The binder covers a surface of strands, loops and a short helical stretch on its target, a CHRD domain-containing protein from Hymenobacter.

The target sequence is: MNKLTSLFFALGVVALGACNNDDDNVTPANTMMTVSATLDNKQAVPSTASTATGTMTGTFDKTTKVLQYNVTYQGLSPTMGHFHFGKPGKKGNIAVGFNDVSKSPITGTVTLQPSTADSLMAGQLYVNLHSTTYPGGEIRGNVTAK

The starting design, a three-helix minibinder of 77 residues, is: SRRAYLFDYAKGFYQKVVRALQAYANQRPSEADDDEAYLAGLRARYEREFRRRVEANPDFNDEDKRYALETFEEILS

Predicted starting complex, target first:
């Protein structure tokens, strides 16, 4: 049974001061960060001879720790893909594994544990796409959160 | 091919690692955790289990064992 009819109570009536927005006088704190990466062969460790490219975009909610990601790629046939811990030029352990990388885009949603979320916000996660030709990773991009 | 078969063999076991990573990611937050240390330990456990399985496989020659183990390590790196 849906309870959506509970909206009969006027929202925003108990605002903490003047209504400066026409809908509410309180602007919610922005908890959302935009995340992105450009994936290429030069960032892989070791670097590869691949001409493949990719892009990761997404959103991260600092309060809920929910990361939504979208990874596009071209010029490779990925077999696996992950977020890893690591600064540019360094390898690290898998933080988040992708379920299905067989089609672009790779999409998913994950709730990060607190220290993994801290690493994301500090620019210390990277995306890596593996292939049969490059089992250790064909293209990579370190993630920027802003 | 033999290499494609061995790759799929390693990837099949790797799916256990993916499930364990997802289960960890979806748990309640822990106040005292070092996520990277926990995940390194998880990886080490699955690496040991895969090695035992490969070394015990009667259908694998020495080259097969080397390729499967190296491939699994690369998949995890």

All structures and effects on binding described here are computed, not measured. Each mutant carries substitutions in the binder and is compared with the running best from which it is made, initially the starting design.

What does p.Leu76His do in helix 3, where the leucine grazes target His84 and Ile94?

Predicted affinity falls sharply. The mutant cannot be placed reliably on the target, so there are no contacts to explain why, though a polar ring may suit this spot less than a hydrophobic chain.

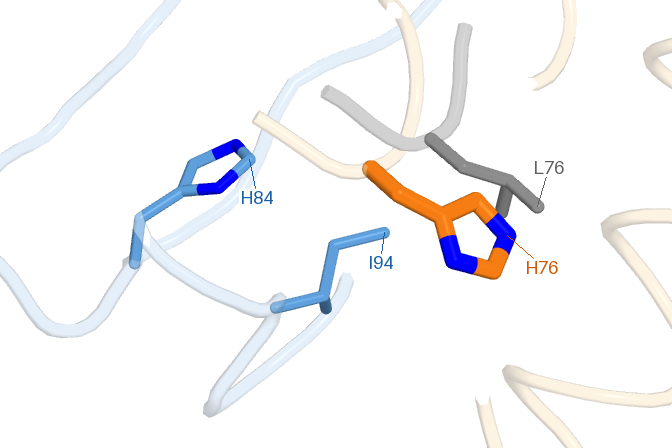
Binder p.Leu76His beside target His84 and Ile94, with the old side chain gray, the new one orange and target residues blue. Throughout, dashed lines are the polar contacts of just the one model drawn; the text counts only contacts that most of the models share.

How does p.Ala25Gln fare, given that this helix 1 alanine only brushes target Val110, Thr111 and Gln113?

It scores far above the start and becomes the running best. Gln25 packs against target Val110, Leu112 and Thr116, and hydrogen-bonds to Thr116 and the backbones of Ala95 and Gln113. The longer side chain probably fills an underused space, bringing its amide within reach of polar partners.

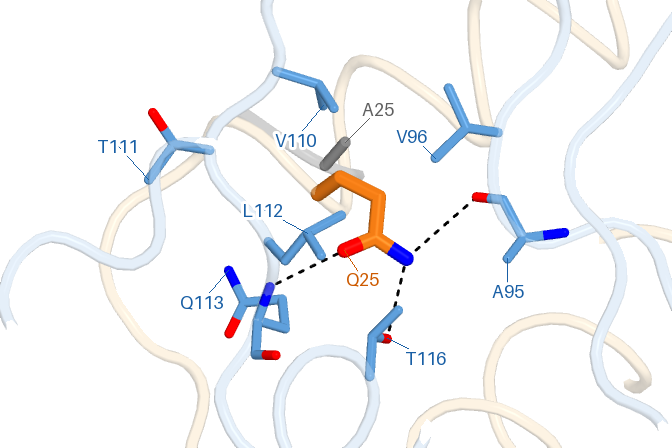
Binder p.Ala25Gln among target Ala95, Val110, Leu112, Gln113 and Thr116.

What follows from p.Leu21Gln + p.Asn26Tyr in helix 1, where the leucine rests on target Ile94 and the asparagine hydrogen-bonds to the backbone of target Thr111?

The calculation strongly disfavors the pair. Gln21 still meets Ile94, but Tyr26 merely skims target Gln113, and binder Gln25 loses part of its hold. Poorer hydrophobic packing, the lost Thr111 bond or both could be responsible.

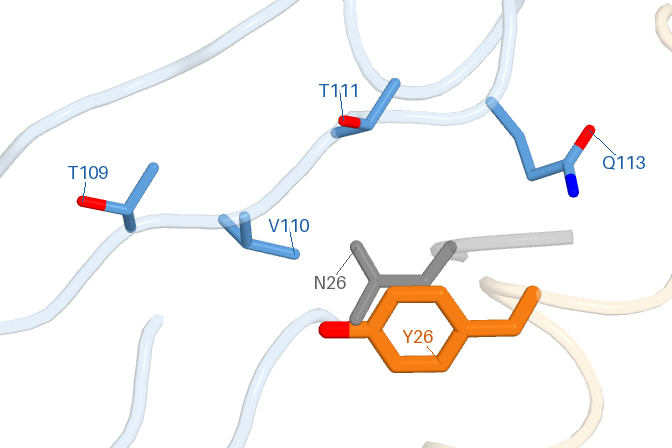
Binder p.Asn26Tyr near target Val110, Thr111 and Gln113.

And p.Glu36His + p.Glu74Arg, replacing glutamates in helices 2 and 3 that lie against target Phe85 and Pro135, respectively?

This mutant scores far below the running best. Both contacts persist, with His36 adding a hydrogen bond to target Ser119 and Arg74 touching target Gly136, while binder Asp35 loses its backbone bond to target Ser115. The shift toward positive charge may matter, but neither substitution can be singled out.

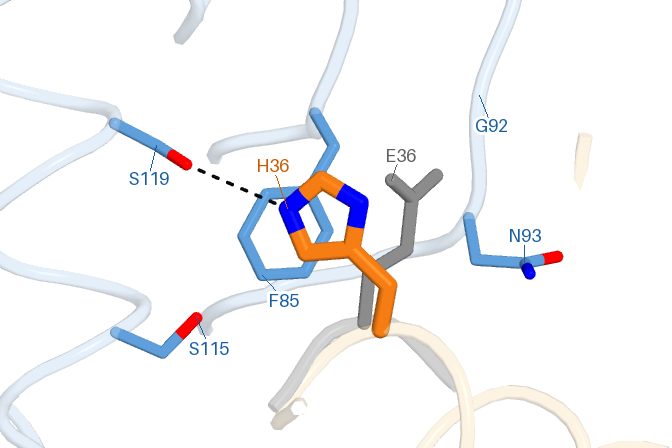
Binder p.Glu36His near target Phe85, Asn93 and Ser119.

Arg43 in helix 2 hydrogen-bonds to target Asn93, and Ile75 in helix 3 leans on target Met80, so what comes of p.Arg43Ile + p.Ile75Met?

The pair is predicted to be helpful and is carried forward. Ile43 only grazes Asn93, while Met75 keeps Met80 and bonds through its backbone to target His82. The backbones of binder Glu74 and Ser77 gain bonds to target His130, although binder Lys11 loses its bond to target Thr79. Better seating of the binder's C-terminal end may explain the joint gain.

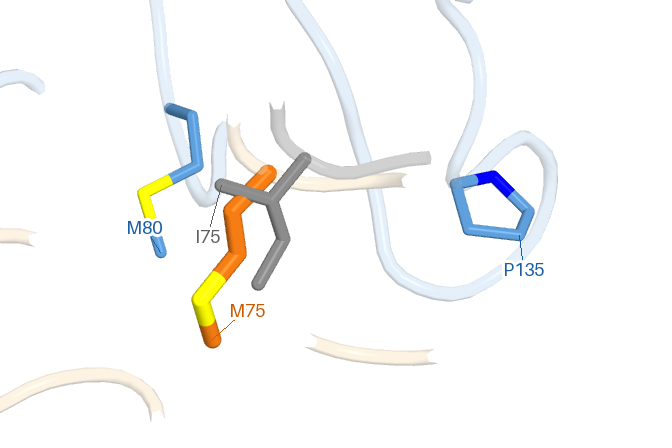
Binder p.Ile75Met with target Met80 and Pro135.

Does p.Glu74Leu matter, when the glutamate touches target Pro135 and its backbone bonds to target His130?

Predicted affinity hardly moves, and Glu74 stays. Leucine keeps the Pro135 contact without the His130 bond, suggesting that a negative charge is dispensable here.

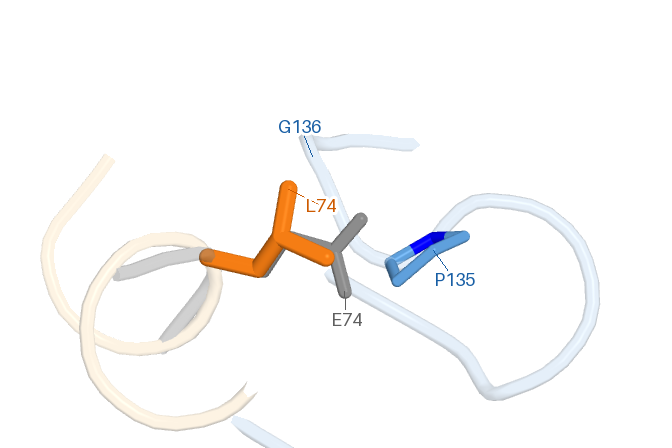
Binder p.Glu74Leu with target Pro135 and Gly136.

What about p.Asp35Asn + p.Glu36Arg in helix 2, where the aspartate hydrogen-bonds to target Ser115 and Thr116 and the glutamate contacts target Phe85?

By the model, this mutant is less likely to bind. Asn35 trades a bond to the Thr116 side chain for one to Ser115, and Arg36 stays on Phe85. Binder Ser30 loses a bond to target Gln113, and binder Leu39 leaves target Ala95. Those losses, or the more positive charge, may account for the drop.

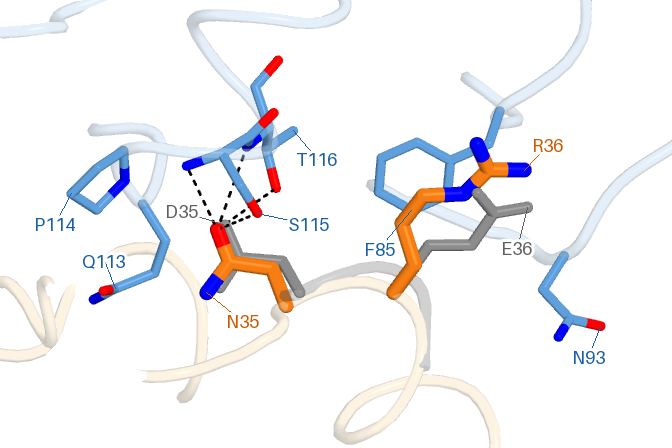
Binder p.Asp35Asn + p.Glu36Arg with target Phe85, Ser115 and Thr116.

How is p.Lys11Ile received, where the helix 1 lysine lies along target Met80?

It is predicted to be harmful. Isoleucine also touches Met80, so the contacts leave the result unexplained.

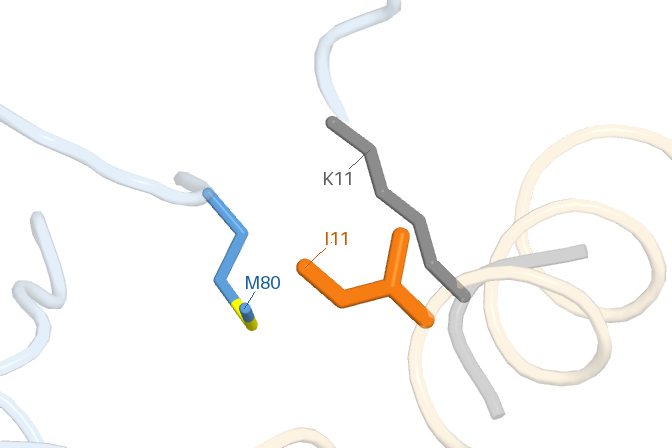
Binder p.Lys11Ile beside target Met80.

What is the effect of p.Asp33Glu, at a loop aspartate that just reaches target Ser115?

The mutant scores level with the running best and is not kept. Glutamate has the same charge and the same faint contact, which probably explains the tie.

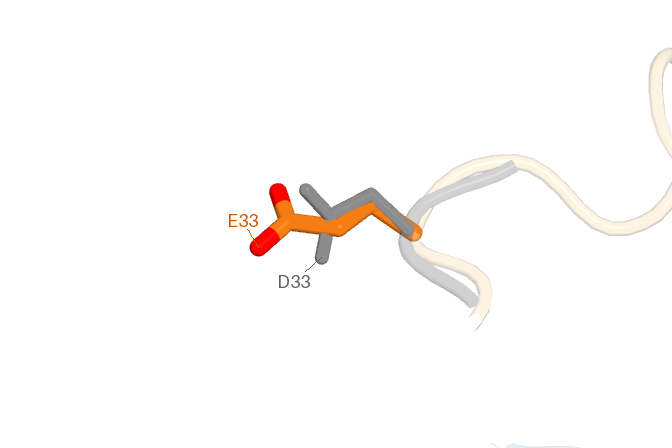
Binder p.Asp33Glu, with no target residue close enough to draw.

Where does p.Gln22Asn rank, given this helix 1 glutamine's light contact with target Asn99 and Thr109?

It scores above the running best and takes its place. Asn22 hydrogen-bonds to the backbone of target Gly97, and farther away binder Ser77 gains a bond to the backbone of target Gly136. The shorter side chain seems to hold its amide at a better distance from the target strand.

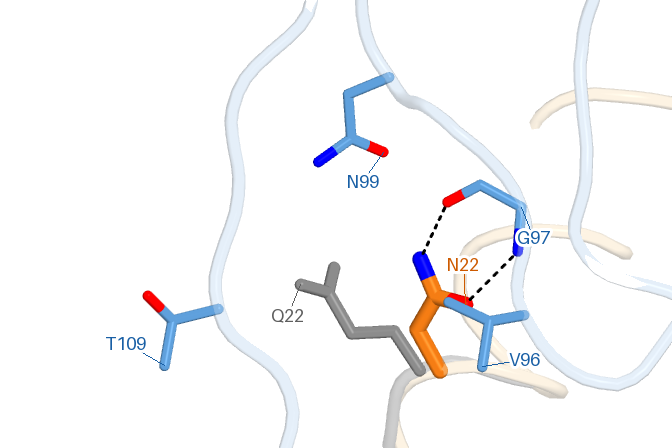
Binder p.Gln22Asn near target Gly97, Asn99 and Thr109.

What happens with p.Glu36Gln, at the glutamate resting on target Phe85?

The substitution is predicted to be harmless but brings no gain, so Glu36 remains. Glutamine covers Phe85 too, implying that this contact needs no charge.

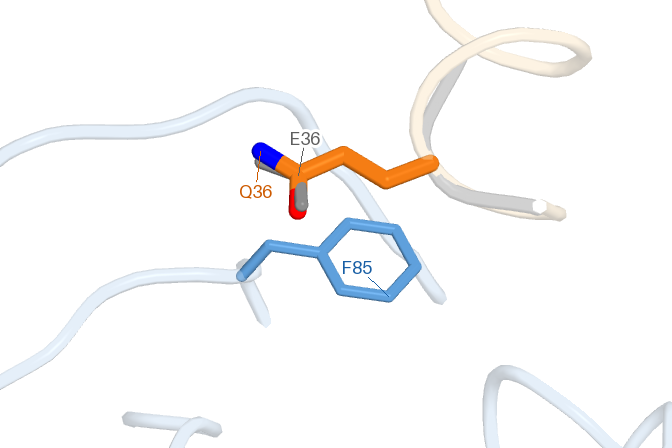
Binder p.Glu36Gln beside target Phe85.

Binder Asn26 bonds to the backbone of target Thr111, and the terminal Ser77 to target His130 and Gly136, so how does p.Asn26Phe + p.Ser77Phe compare?

Predicted affinity falls steeply. Phe26 lies against target Val110 without the Thr111 bond, and Phe77 bonds through its backbone to target Asn128 and His130 but loses Gly136. Binder Glu74 and Met75 also lose their backbone bonds to the target. Bulky rings appear to be poor replacements for small polar groups at one or both sites.

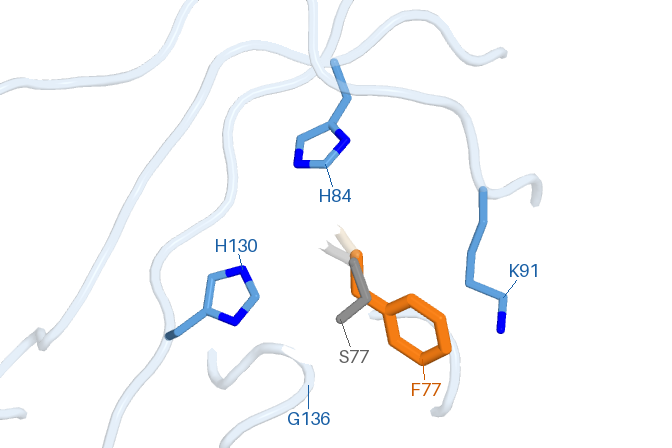
Binder p.Ser77Phe near target His84, His130 and Gly136.

What of p.Tyr24Glu + p.Ala40Phe, where the helix 1 tyrosine packs against target Gln113 and the helix 2 alanine skims target Asn93?

The pair is disfavored by the calculation. Glu24 retains a backbone bond to Gln113 but not the packing. Phe40 contacts Asn93 in place of binder Ile43, and binder Ser77 loses its bond to target Gly136. Either removing the first ring or adding the second could be the cost.

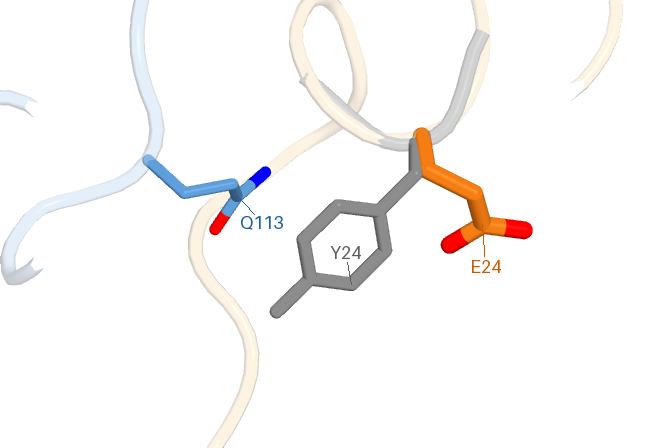
Binder p.Tyr24Glu beside target Gln113.

How does the model treat p.Leu21Glu, at the leucine covering target Ile94?

It rates the mutant less likely to bind. Glu21 still reaches Ile94, but a carboxylate is presumably a poorer partner for that hydrophobic side chain, since shedding water costs it more.

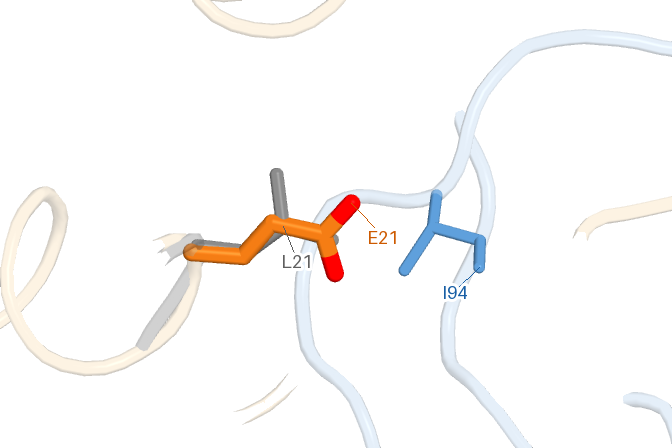
Binder p.Leu21Glu beside target Ile94.

Does p.Gly12Arg make a difference, at a helix 1 glycine with no lasting target contact?

Predicted affinity is essentially unchanged, and Gly12 stays. Binder Tyr14 picks up packing against target His82, but the arginine finds no steady partner, probably because it lies outside the interface.

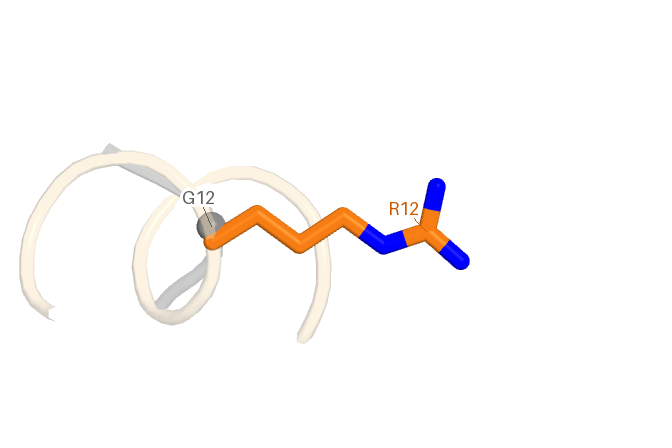
Binder p.Gly12Arg, with no target residue near enough to show.

What results from p.Phe7Arg + p.Val18Tyr in helix 1, where the phenylalanine now only brushes target Met80 and the valine sits on target Gly97?

The mutant scores below the running best. Arg7 has no stable contact, while Tyr18 spreads over target Gly97, Phe98 and Asn99. Binder Ile43 and Ser77 lose contacts with target Asn93 and Gly136, respectively. The larger ring may shift the binder, though the arginine could equally be at fault.

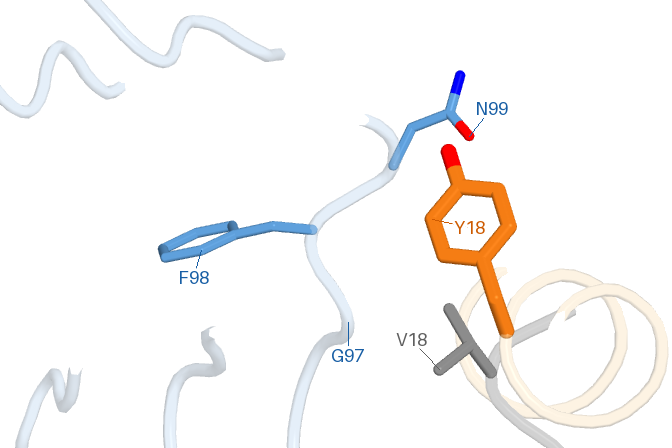
Binder p.Val18Tyr with target Gly97, Phe98 and Asn99.

And p.Glu36Asp, shortening the side chain that meets target Phe85?

The calculation has no real preference, so the running best stands. Asp36 keeps Phe85 and hydrogen-bonds to target Asn93, while binder Ile43 loses its packing there, changes that may cancel out.

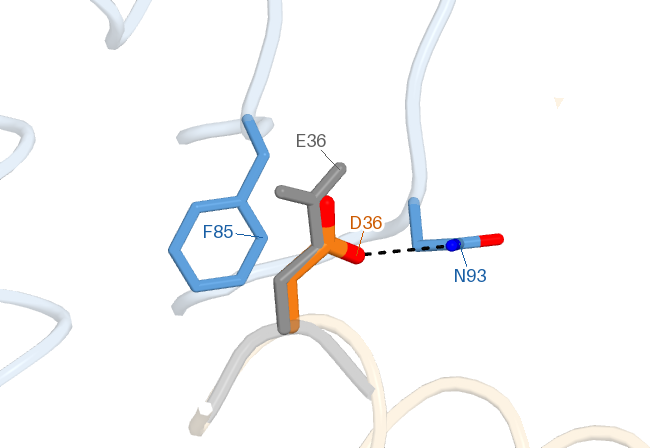
Binder p.Glu36Asp with target Phe85 and Asn93.

What does p.Asp35Ala do, given the aspartate's packing against target Gln113 and Ser115 and its hydrogen bonds to Ser115 and Thr116?

It scores about the same and is not adopted. Ala35 keeps only its backbone bond to Ser115, but binder Glu31 now touches target Pro114, and the backbone of binder Asp33 bonds to Ser115. The neighboring loop may be compensating.

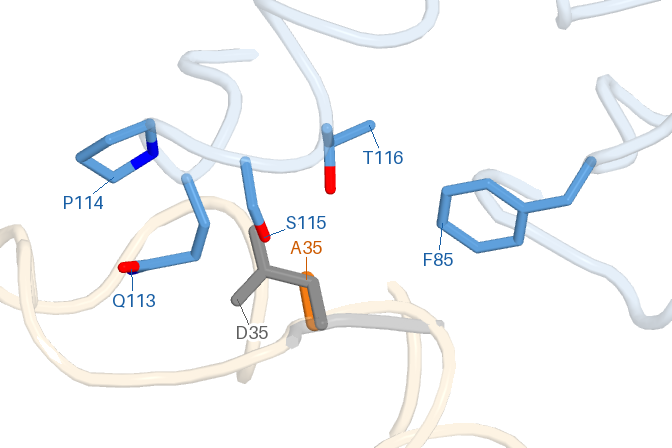
Binder p.Asp35Ala with target Gln113, Pro114, Ser115 and Thr116.

Which design ranks highest overall?

It carries p.Gln22Asn + p.Ala25Gln + p.Arg43Ile + p.Ile75Met, scores far above the start and has a confidently predicted interface.

Its sequence is: SRRAYLFDYAKGFYQKVVRALNAYQNQRPSEADDDEAYLAGLIARYEREFRRRVEANPDFNDEDKRYALETFEEMLS

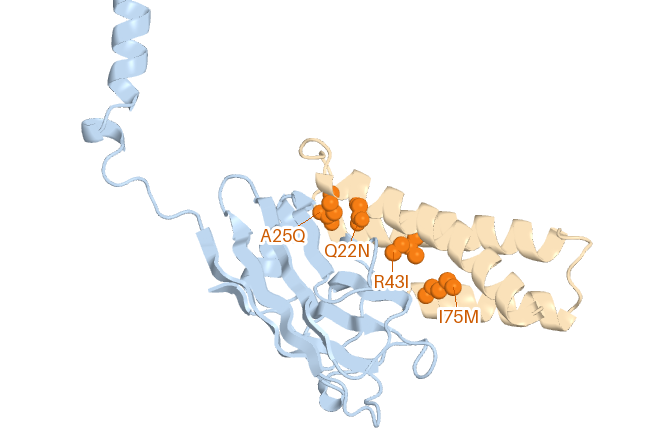
The whole final complex, with the target pale blue, the binder pale orange and side chains that differ from the start as orange spheres.

So what does this target want from a binder?

The predictions favor amides on helix 1 that reach the target's backbone: above all Gln25, at target Ala95 and Gln113, then Asn22 at target Gly97, and probably Asn26 at target Thr111. They also prefer hydrophobic Leu21 against target Ile94, and lysine over isoleucine at binder position 11. Binder Tyr14 engages target Met80 and His82, while binder Tyr24 and the following loop hold target Gln113, though none of these is tested alone. Ile43 and Met75 are favored as a pair, with the binder's C-terminal backbone bonding to target His82 and His130.

Binder positions 12, 33, 35, 36 and 74 tolerate the single substitutions tried, so a residue rich in contacts is not necessarily essential. The predictions argue against glutamate at binder position 21 and, on the evidence of paired substitutions only, against aromatic rings at 18, 26, 40 or 77 and against replacing two acidic residues at once while introducing an arginine.